Target, the plasmid stabilization system protein ParE from Micrococcales: MTLRVGFHPDAVRELDDAIQWYDQGGQLRGARFRTDVNRVIDRLLEWPESAETIPDAPAGRVFRHAKVPHSHYRLVYYLTDEAVKIVAIAHERRMPLYWSGRD

Starting nanobody (VHH), numbered sequentially along the chain: EVQLVESGGGTVQPGGSLRLSCEVSGTFDSVAGGGWDRQAPGKQRELVATISITGRLYYADSVKGRFAISRDKDKNTVYLEMNNLKPEDTAVYYCDVFIDTGDGPDLLKSWGQGTQVTVSS

This is the structural model for those sequences.
Amino acid sequence: MTLRVGFHPDAVRELDDAIQWYDQGGQLRGARFRTDVNRVIDRLLEWPESAETIPDAPAGRVFRHAKVPHSHYRLVYYLTDEAVKIVAIAHERRMPLYWSGRD
Amino acid sequence: EVQLVESGGGTVQPGGSLRLSCEVSGTFDSVAGGGWDRQAPGKQRELVATISITGRLYYADSVKGRFAISRDKDKNTVYLEMNNLKPEDTAVYYCDVFIDTGDGPDLLKSWGQGTQVTVSS
């Protein structure tokens, strides 16, 4: 089974914004952040159910989150039979479940 | 279906130039953004350059002023122009892209198999 990787457009914007923010505050950290996000995705493609589930998430789907190392961000996703669906690159200080309408 | 074809790699002398291409083909609406990573033998993969979905550019410090990333919307291709190449640029270069397939709101993330760039005297 080969899973595809899909991003909600808002998640792509969050990724871009986070890279830019890290670049402003720590020059090389934007590059590191993007690399770490890609590594998390690679792990999820090998082990799709490895990340912790998110309690109290919207009914009908199991949402999970994976820490992006060396950052204050988590990759929020759910699975379909065919894909890893990334709904957010979520900063830890954002309101819980703010991404819940993105599925 | 969507396919990525990387091309433009090869062997070049120090100071030389190459242009890598990452062409997207198949059924889709557009290429929204992309980037290039590289990995030398025994080293971790590292980011080289990106062009965001809003068109903003990023370069690793090691390539600033020597490399240029661009996107040709008509050809659905992301390019990496590499100038003044150095032996430390030797690596397998991987492109990845975000693709609007037109089938829904999500962007498909896809990446290539890599193309070898070798800089040697």
């Amino acid at each position: 089974m080969t899973l595809r990787v899909g991003f909600h457009p808002d998640a792509v914007r969050e990724l871009d914004d986070a890279i830019q923010w890290y670049d402003q505050g720590g020059q090389l950290r934007g590059a590191r952040f993007r690399t770490d996000v890609n590594r998390v995705i690679d792990r999820l493609l090998e082990w799709p159910e490895s990340a912790e589930t998110i309690p109290d998430a919207p009914a009908g789907r199991v949402f999970r989150h994976a820490k992006v190392p060396h950052s204050h961000y988590r990759l929020v996703y759910y699975l379909t039979d065919e894909a890893v669906k990334i709904v957010a690159i979520a900063h830890e200080r954002r309101m819980p479940l703010y991404w819940s309408g993105r599925d | 279906e969507v396919q990525l074809v990387e091309s433009g790699g090869g062997t070049v002398q120090p100071g030389g130039s190459l242009r890598l291409s990452c062409e997207v083909s198949g059924t889709f609406d557009s290429v929204a953004g992309g980037g290039w990573d590289r990995q030398a033998p025994g080293k971790q993969r590292e980011l080289v350059a990106t062009i965001s979905i809003t068109g903003r550019l990023y370069y690793a410090d090691s390539v600033k002023g020597r490399f240029a990333i661009s996107r040709d919307k008509d050809k659905n291709t992301v390019y990496l122009e590499m100038n003044n190449l150095k032996p430390e640029d030797t690596a397998v270069y991987y492109c990845d892209v975000f693709i609007d397939t037109g089938d829904g709101p999500d962007l498909l993330k896809s990446w290539g198999q890599g193309t070898q760039v070798t800089v040697s005297s």

The site on ParE combined a strand, running through Arg4, Val5, Gly6 and Phe7, with a helical surface that included Val12, Arg13, Ile19, Asp23 and Arg34. In the starting model, the nanobody's CDR3 lay along the strand, with backbone hydrogen bonds from its Leu107 to target Phe7 and from its Lys109 to target Val5. CDR2 met the helical surface, while binder Asp37 and Asp96 formed salt bridges with target Arg34.

All structures and binding outcomes here were computed, not measured. Each variant was built on and compared with the reference, meaning the best design up to that point, which was initially the starting nanobody.

The first variant combined G35Q in CDR1 with L108D in CDR3, and it ranked far lower. Binder Gly35 had sat at the fringe of target Arg34, and Leu108 had rested against target Arg4. The variant could not be placed reliably on the target, so its contacts were unknown. Crowding by the glutamine or a charge in place of the leucine could have been responsible, but the two were not separated.

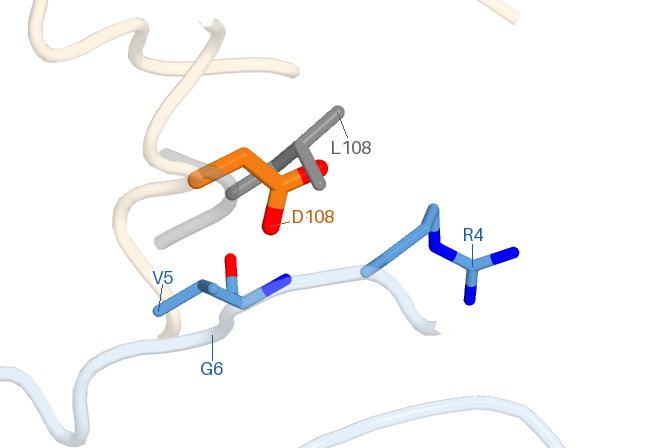
The L108D edit is shown beside target Arg4, Val5 and Gly6, with the old side chain in gray, the new one in orange and target residues in blue. Throughout, dashed lines are the polar contacts of just the one model drawn; the description keeps to bonds found in a majority of the models.

T54D in CDR2, together with L108W, gave a far better predicted binder. Binder Thr54 had lacked a consistent partner, whereas the aspartate formed a salt bridge with target Arg13. The tryptophan extended the leucine's contact with target Arg4 across Val5, Gly6, Ala83 and Lys85. Nearby, binder Ile53 reached target Arg13, and binder Tyr58 gained contact with Ile19 and a hydrogen bond to Asp23 while leaving Ala31. Both the charge pairing and the broad ring were plausible contributors. This variant became the reference.

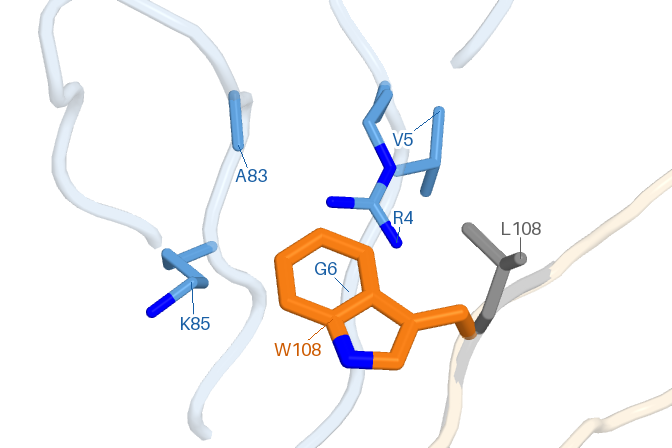
The L108W edit is shown with target Arg4, Val5, Gly6, Ala83 and Lys85.

Pairing S52E in CDR2 with W108I was predicted to diminish binding. Binder Ser52 had lain against target Asp16. The glutamate gained a hydrogen bond to target Gln20 but put a negative charge beside that aspartate, and the bridge from binder Asp54 to target Arg13 disappeared. The isoleucine only grazed the strand that the tryptophan had covered. Repulsion near Asp16 was a reasonable suspect, though neither edit was tested alone.

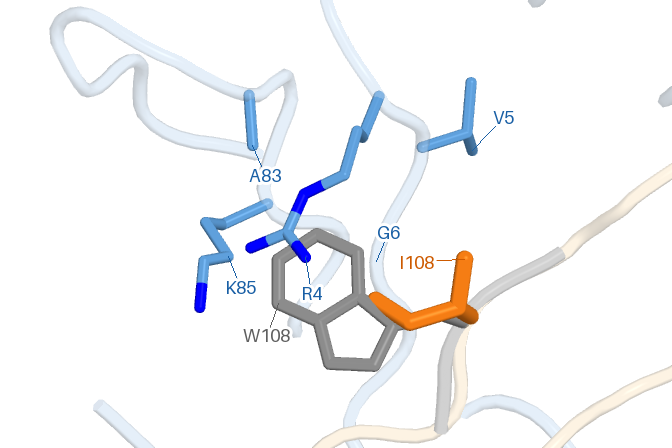
The W108I edit is shown with target Arg4, Val5, Gly6, Ala83 and Lys85.

P105V in CDR3 left predicted binding about the same, and the reference was retained. The proline had only brushed target Pro9, and the valine was similarly peripheral to target Phe7, His8 and Pro9. Binder Asp106 lost its contact with target Phe7 at no evident cost. In this pose, position 105 seemed to contribute little directly.

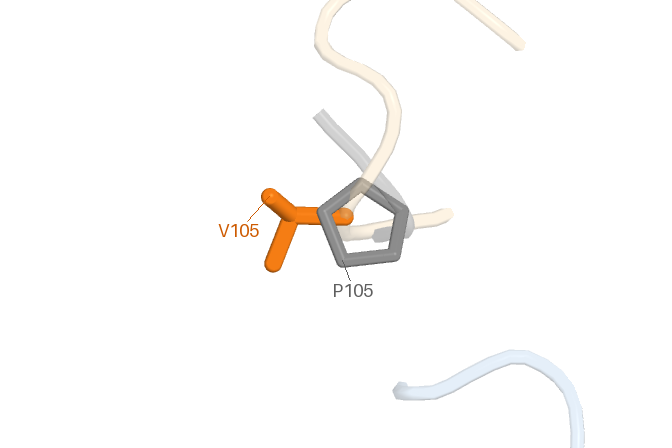
The P105V edit is shown, with no target residue close enough to be drawn.

With D96Q in CDR3, the design ranked about level with the reference, and the edit was not carried forward. The aspartate's salt bridge to target Arg34 gave way to a marginal contact from the neutral glutamine. Meanwhile, binder Ile53 reached target Pro9 and binder Lys109 hydrogen-bonded to target Asn38. Either these gains compensated or the bridge was worth little, as can happen when charged groups must give up water to pair.

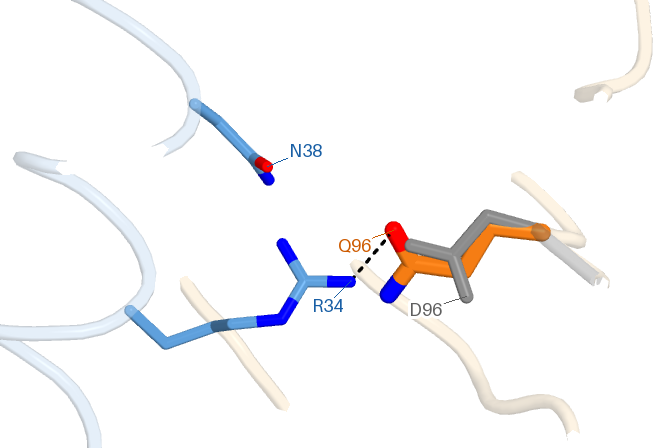
The D96Q edit is shown with target Arg34 and Asn38.

The single edit W108D was predicted to make binding far weaker. The aspartate formed a salt bridge with target Arg4 but gave up the tryptophan's spread over the strand, Ala83 and Lys85. Binder Ser52, Tyr58 and Asp106 also lost contacts, with target Asp16, Ile19 and Lys85 respectively. The result suggested that this position suited a nonpolar side chain better than an acid, despite the basic residues around it. It also made L108D a credible cause of the first variant's result.

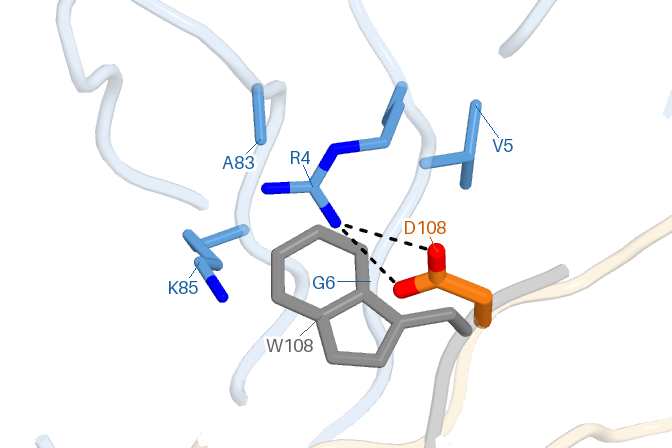
The W108D edit is shown with target Arg4, Val5, Gly6, Ala83 and Lys85.

A variant carrying R56K in CDR2 and P105I was a much poorer predicted binder. In the reference, binder Arg56 formed a salt bridge with target Asp17, whereas the shorter lysine merely skirted target Gln20. Ile105 made a backbone hydrogen bond to target Phe7 and touched Val12, the partners that binder Leu107 had in the starting model, which hinted at a rearranged CDR3. The bridge from binder Asp37 to target Arg34 was also lost. The decline could have come from either loop.

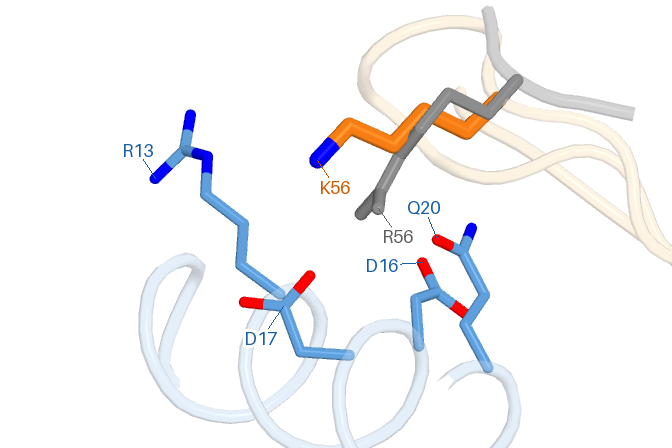
The R56K edit is shown with target Arg13, Asp16, Asp17 and Gln20.

F98P in CDR3 ranked far below the reference. The phenylalanine had nestled against target Phe7 and Val12, a nonpolar patch where strand and helix met, and the proline made no lasting contact. Binder Leu107 picked up contact with target Val12, evidently without making up the difference. Losing the ring probably mattered, although proline also restricts the backbone and removes its hydrogen-bond donor, so the loop's shape may have suffered too.

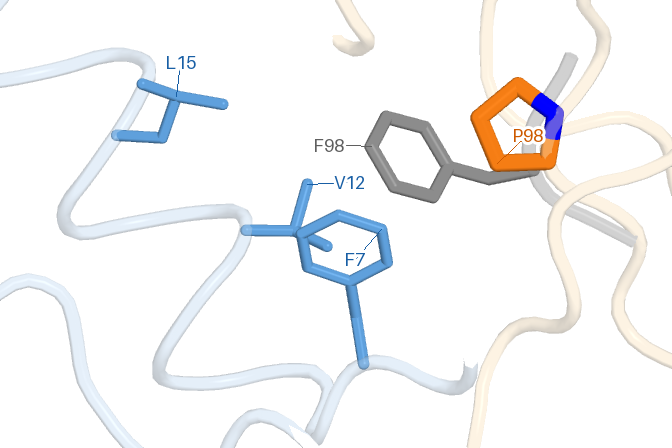
The F98P edit is shown with target Phe7, Val12 and Leu15.

Y58M in CDR2 and D96N together were predicted to bind more weakly than the reference. The methionine kept the tyrosine's contacts with target Ile19 and Asp23 and added Gly30, but it could not reproduce the hydroxyl's hydrogen bond to Asp23. The asparagine reduced the salt bridge with target Arg34 to a hydrogen bond. Because glutamine had been tolerated at 96, suspicion leaned toward the loss of the ring at 58, though asparagine need not behave like glutamine.

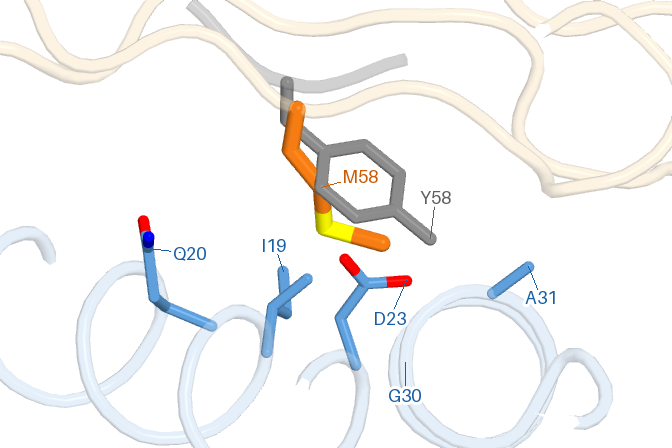
The Y58M edit is shown with target Ile19, Gln20, Asp23, Gly30 and Ala31.

Y58F, combined with K109Y in CDR3, was predicted to boost binding. The phenylalanine also gave up the hydrogen bond to target Asp23, but it kept a ring against Ile19 and Asp23 and reached Gly30 and Ala31. Binder Lys64 now formed a salt bridge with target Asp23. At 109, the tyrosine preserved the backbone hydrogen bond to target Val5 and the contacts with Val5 and Phe7, while removing a positive charge from beside target Arg34.

Relief of that repulsion was a plausible explanation, although the edits were not isolated. The gain came despite the loss of the bridge from binder Asp37 to target Arg34, and it showed that the hydroxyl at 58 was dispensable in this combination. Both edits entered the reference.

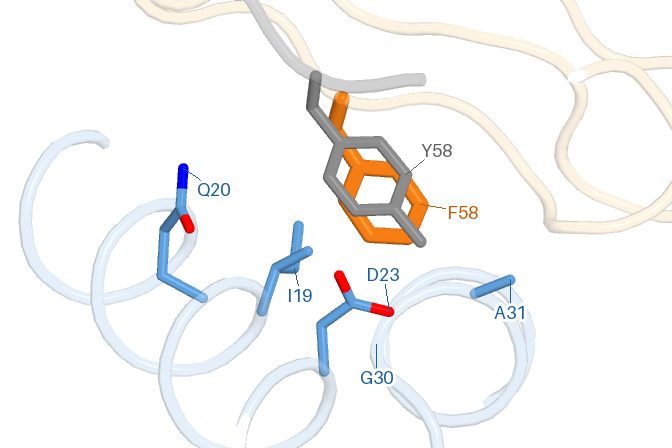
The Y58F edit is shown with target Ile19, Gln20, Asp23, Gly30 and Ala31.

F98W produced a poorer predicted binder. The tryptophan retained the phenylalanine's contacts with target Phe7 and Val12 and added Leu15, so the contacts alone did not explain the decline. The larger ring may have fitted awkwardly or strained CDR3. Together with the proline result, this pointed to a fairly specific preference for phenylalanine.

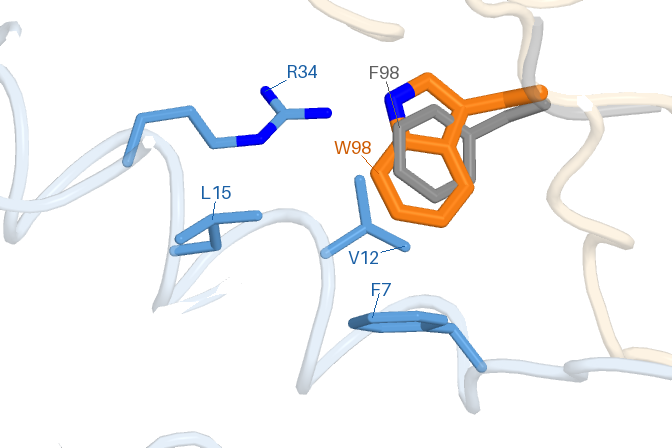
The F98W edit is shown with target Phe7, Val12, Leu15 and Arg34.

W108V ranked higher and became the new reference. The valine made only glancing contact with target Arg4 and Val5, far less than the tryptophan had, but the whole nanobody settled into a shifted position. Binder Asp37 regained its bridge to target Arg34, Arg45 met target Ala31, and Leu47 moved from target Arg34 to Ile19. The hydrogen bond from binder Asp37 to target Asn38 was lost, as was the contact of binder Ser52 with target Asp16.

The benefit seemed to come from how the framework sat against the helices, which a smaller side chain at 108 may have permitted. Small size was not sufficient, given the aspartate result. The earlier isoleucine had been accompanied by S52E and tested in a different background, so it was not a direct comparison.

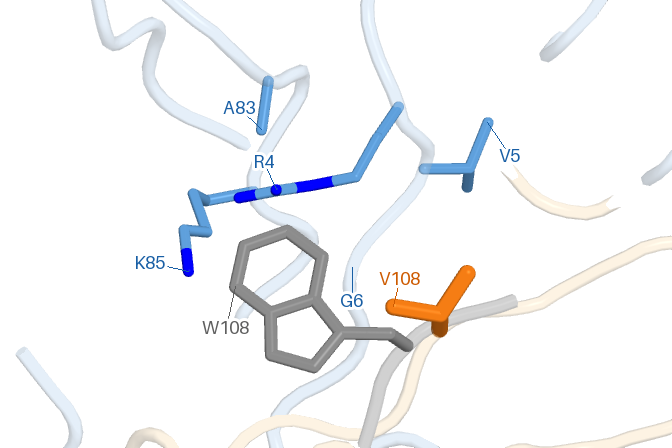
The W108V edit is shown with target Arg4, Val5, Gly6, Ala83 and Lys85.

Combining D106R and V108T in CDR3 was predicted to diminish binding sharply. Binder Asp106 had lain against target Phe7 and formed a salt bridge with Lys85, while the arginine found no stable partner. The nanobody adopted a different binding arrangement, with Thr108 faintly touching target Val12 instead of Arg4 and Val5. Reversing the charge opposite Lys85 was the more obvious explanation, but the added hydroxyl at 108 could have contributed.

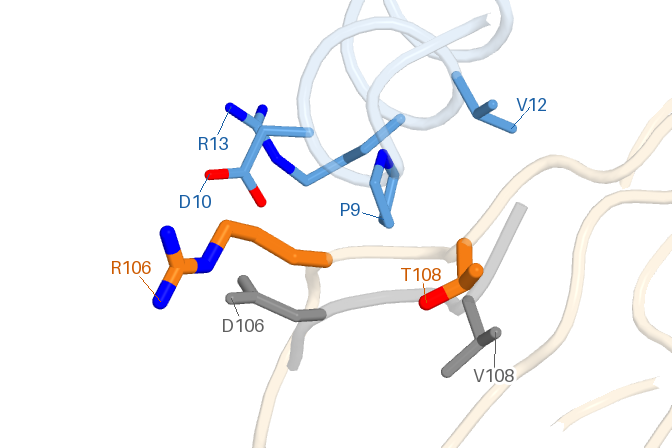
The D106R and V108T edits are shown with target Pro9, Asp10, Val12 and Arg13, with the old binder laid onto the new pose.

The CDR3 pair P105T and L107G ranked far lower. In the reference, binder Pro105 rested against target Pro9, and Leu107 made a backbone hydrogen bond to target Phe7. No dependable model of the variant's complex emerged. Glycine can make the same backbone bond, so one possible reading was that introducing it while removing a proline left the loop too flexible to pair with the strand.

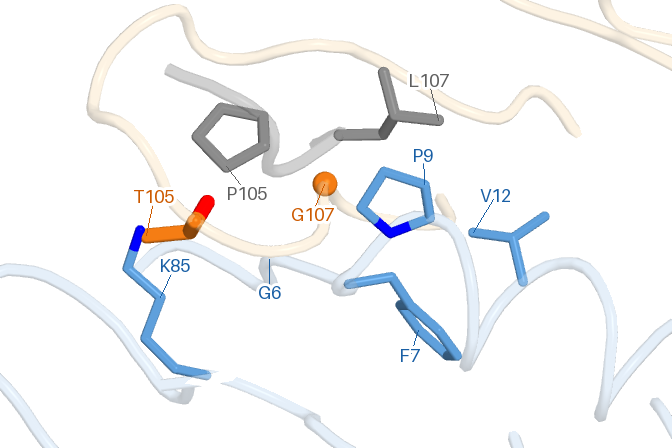
The L107G and P105T edits are shown with target Gly6, Phe7, Pro9, Val12 and Lys85, with the variant laid onto the earlier design's pose.

With D54R and L107W, the nanobody was predicted to bind far more weakly. The arginine traded the aspartate's bridge to target Arg13 for bridges to Asp16 and Asp17, while still lying against Arg13. The tryptophan kept the backbone bond to target Phe7 and added contacts with Pro9 and Val12. However, the nanobody moved, and its Asp37, Arg45 and Leu47 lost the contacts gained with W108V. The local additions apparently cost a better overall fit, and either edit could have driven the move.

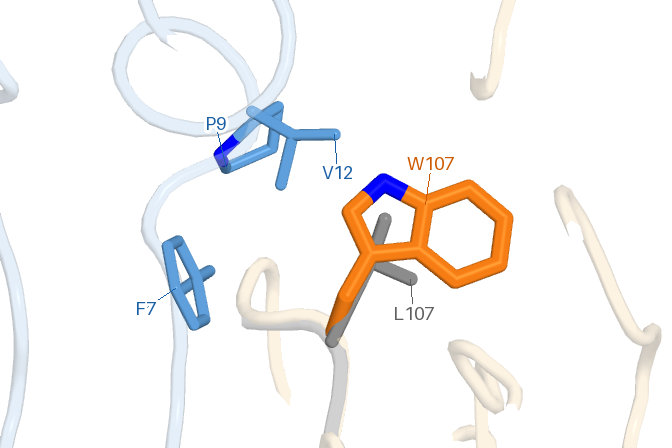
The L107W edit is shown with target Phe7, Pro9 and Val12.

F58S with D106R gave a much poorer predicted binder, whose position on the target could not be established. Binder Phe58 had only skimmed target Gln20 and Asp23 in the shifted reference, whereas Asp106 had contacted target Phe7 and paired with Lys85. That both D106R variants fell so far strengthened the case against a positive charge there, although each included another edit.

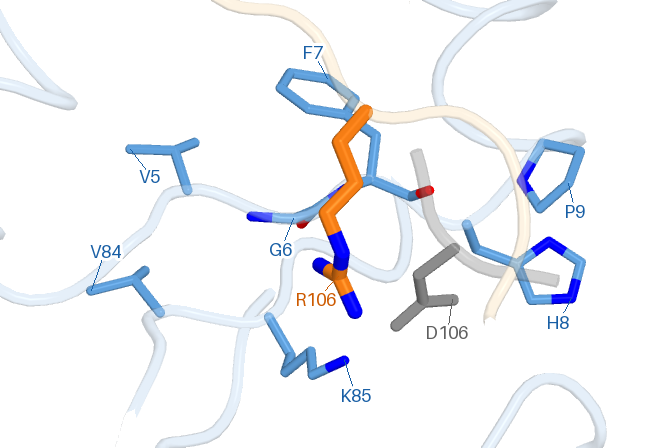
The D106R edit is shown with target Val5, Gly6, Phe7, His8, Pro9 and Lys85, with the variant laid onto the earlier design's pose.

The best design overall was the W108V variant, which differed from the start by T54D, Y58F, L108V and K109Y. It ranked far higher than the starting nanobody, and its interface was modelled with confidence.

Final sequence: EVQLVESGGGTVQPGGSLRLSCEVSGTFDSVAGGGWDRQAPGKQRELVATISIDGRLFYADSVKGRFAISRDKDKNTVYLEMNNLKPEDTAVYYCDVFIDTGDGPDLVYSWGQGTQVTVSS

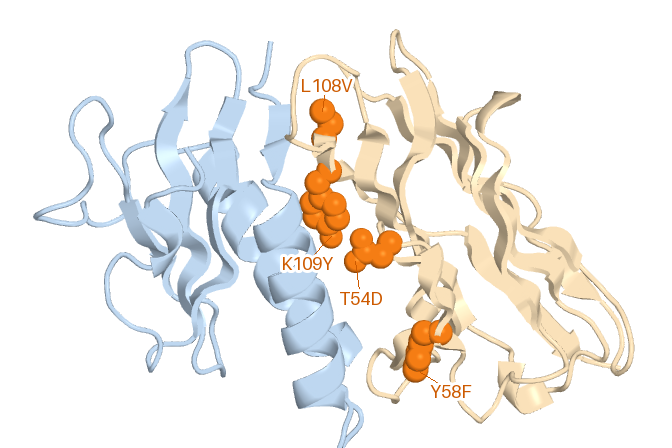
The whole final complex is shown with the target in pale blue, the binder in pale orange and the side chains that differ from the start as orange spheres.

For this target, the predictions favored a CDR3 paired with the strand through backbone hydrogen bonds, from binder 107 to target Phe7 and from binder 109 to target Val5. Around that pairing, they favored phenylalanine at 98 against target Phe7 and Val12, leucine at 107 and a nonpolar residue at 108, where valine outranked tryptophan. Tyrosine at 109 covered target Val5, Phe7 and Ile41 and hydrogen-bonded to Asn38. On the helices, binder Ile53 met target Pro9, Val12 and Arg13, Leu47 met Ile19, Gly30 and Ala31, and Trp111 met Asn38, Ile41 and Asp42. The better designs also kept a ring at 58 and arginine at 56.

The favored charges were acids at binder 54, facing target Arg13, and at 106, facing target Lys85. Binder Asp37 and Asp96 both paired with target Arg34, though neither bridge appeared indispensable. Single edits argued against aspartate at 108 and against proline or tryptophan at 98. Paired edits argued, less firmly, against glutamate at 52, arginine at 54 or 106, and glycine or tryptophan at 107. Extra local contacts did not reliably improve predicted binding, and the best-ranked design kept the strand pairing while also seating the framework against the helices.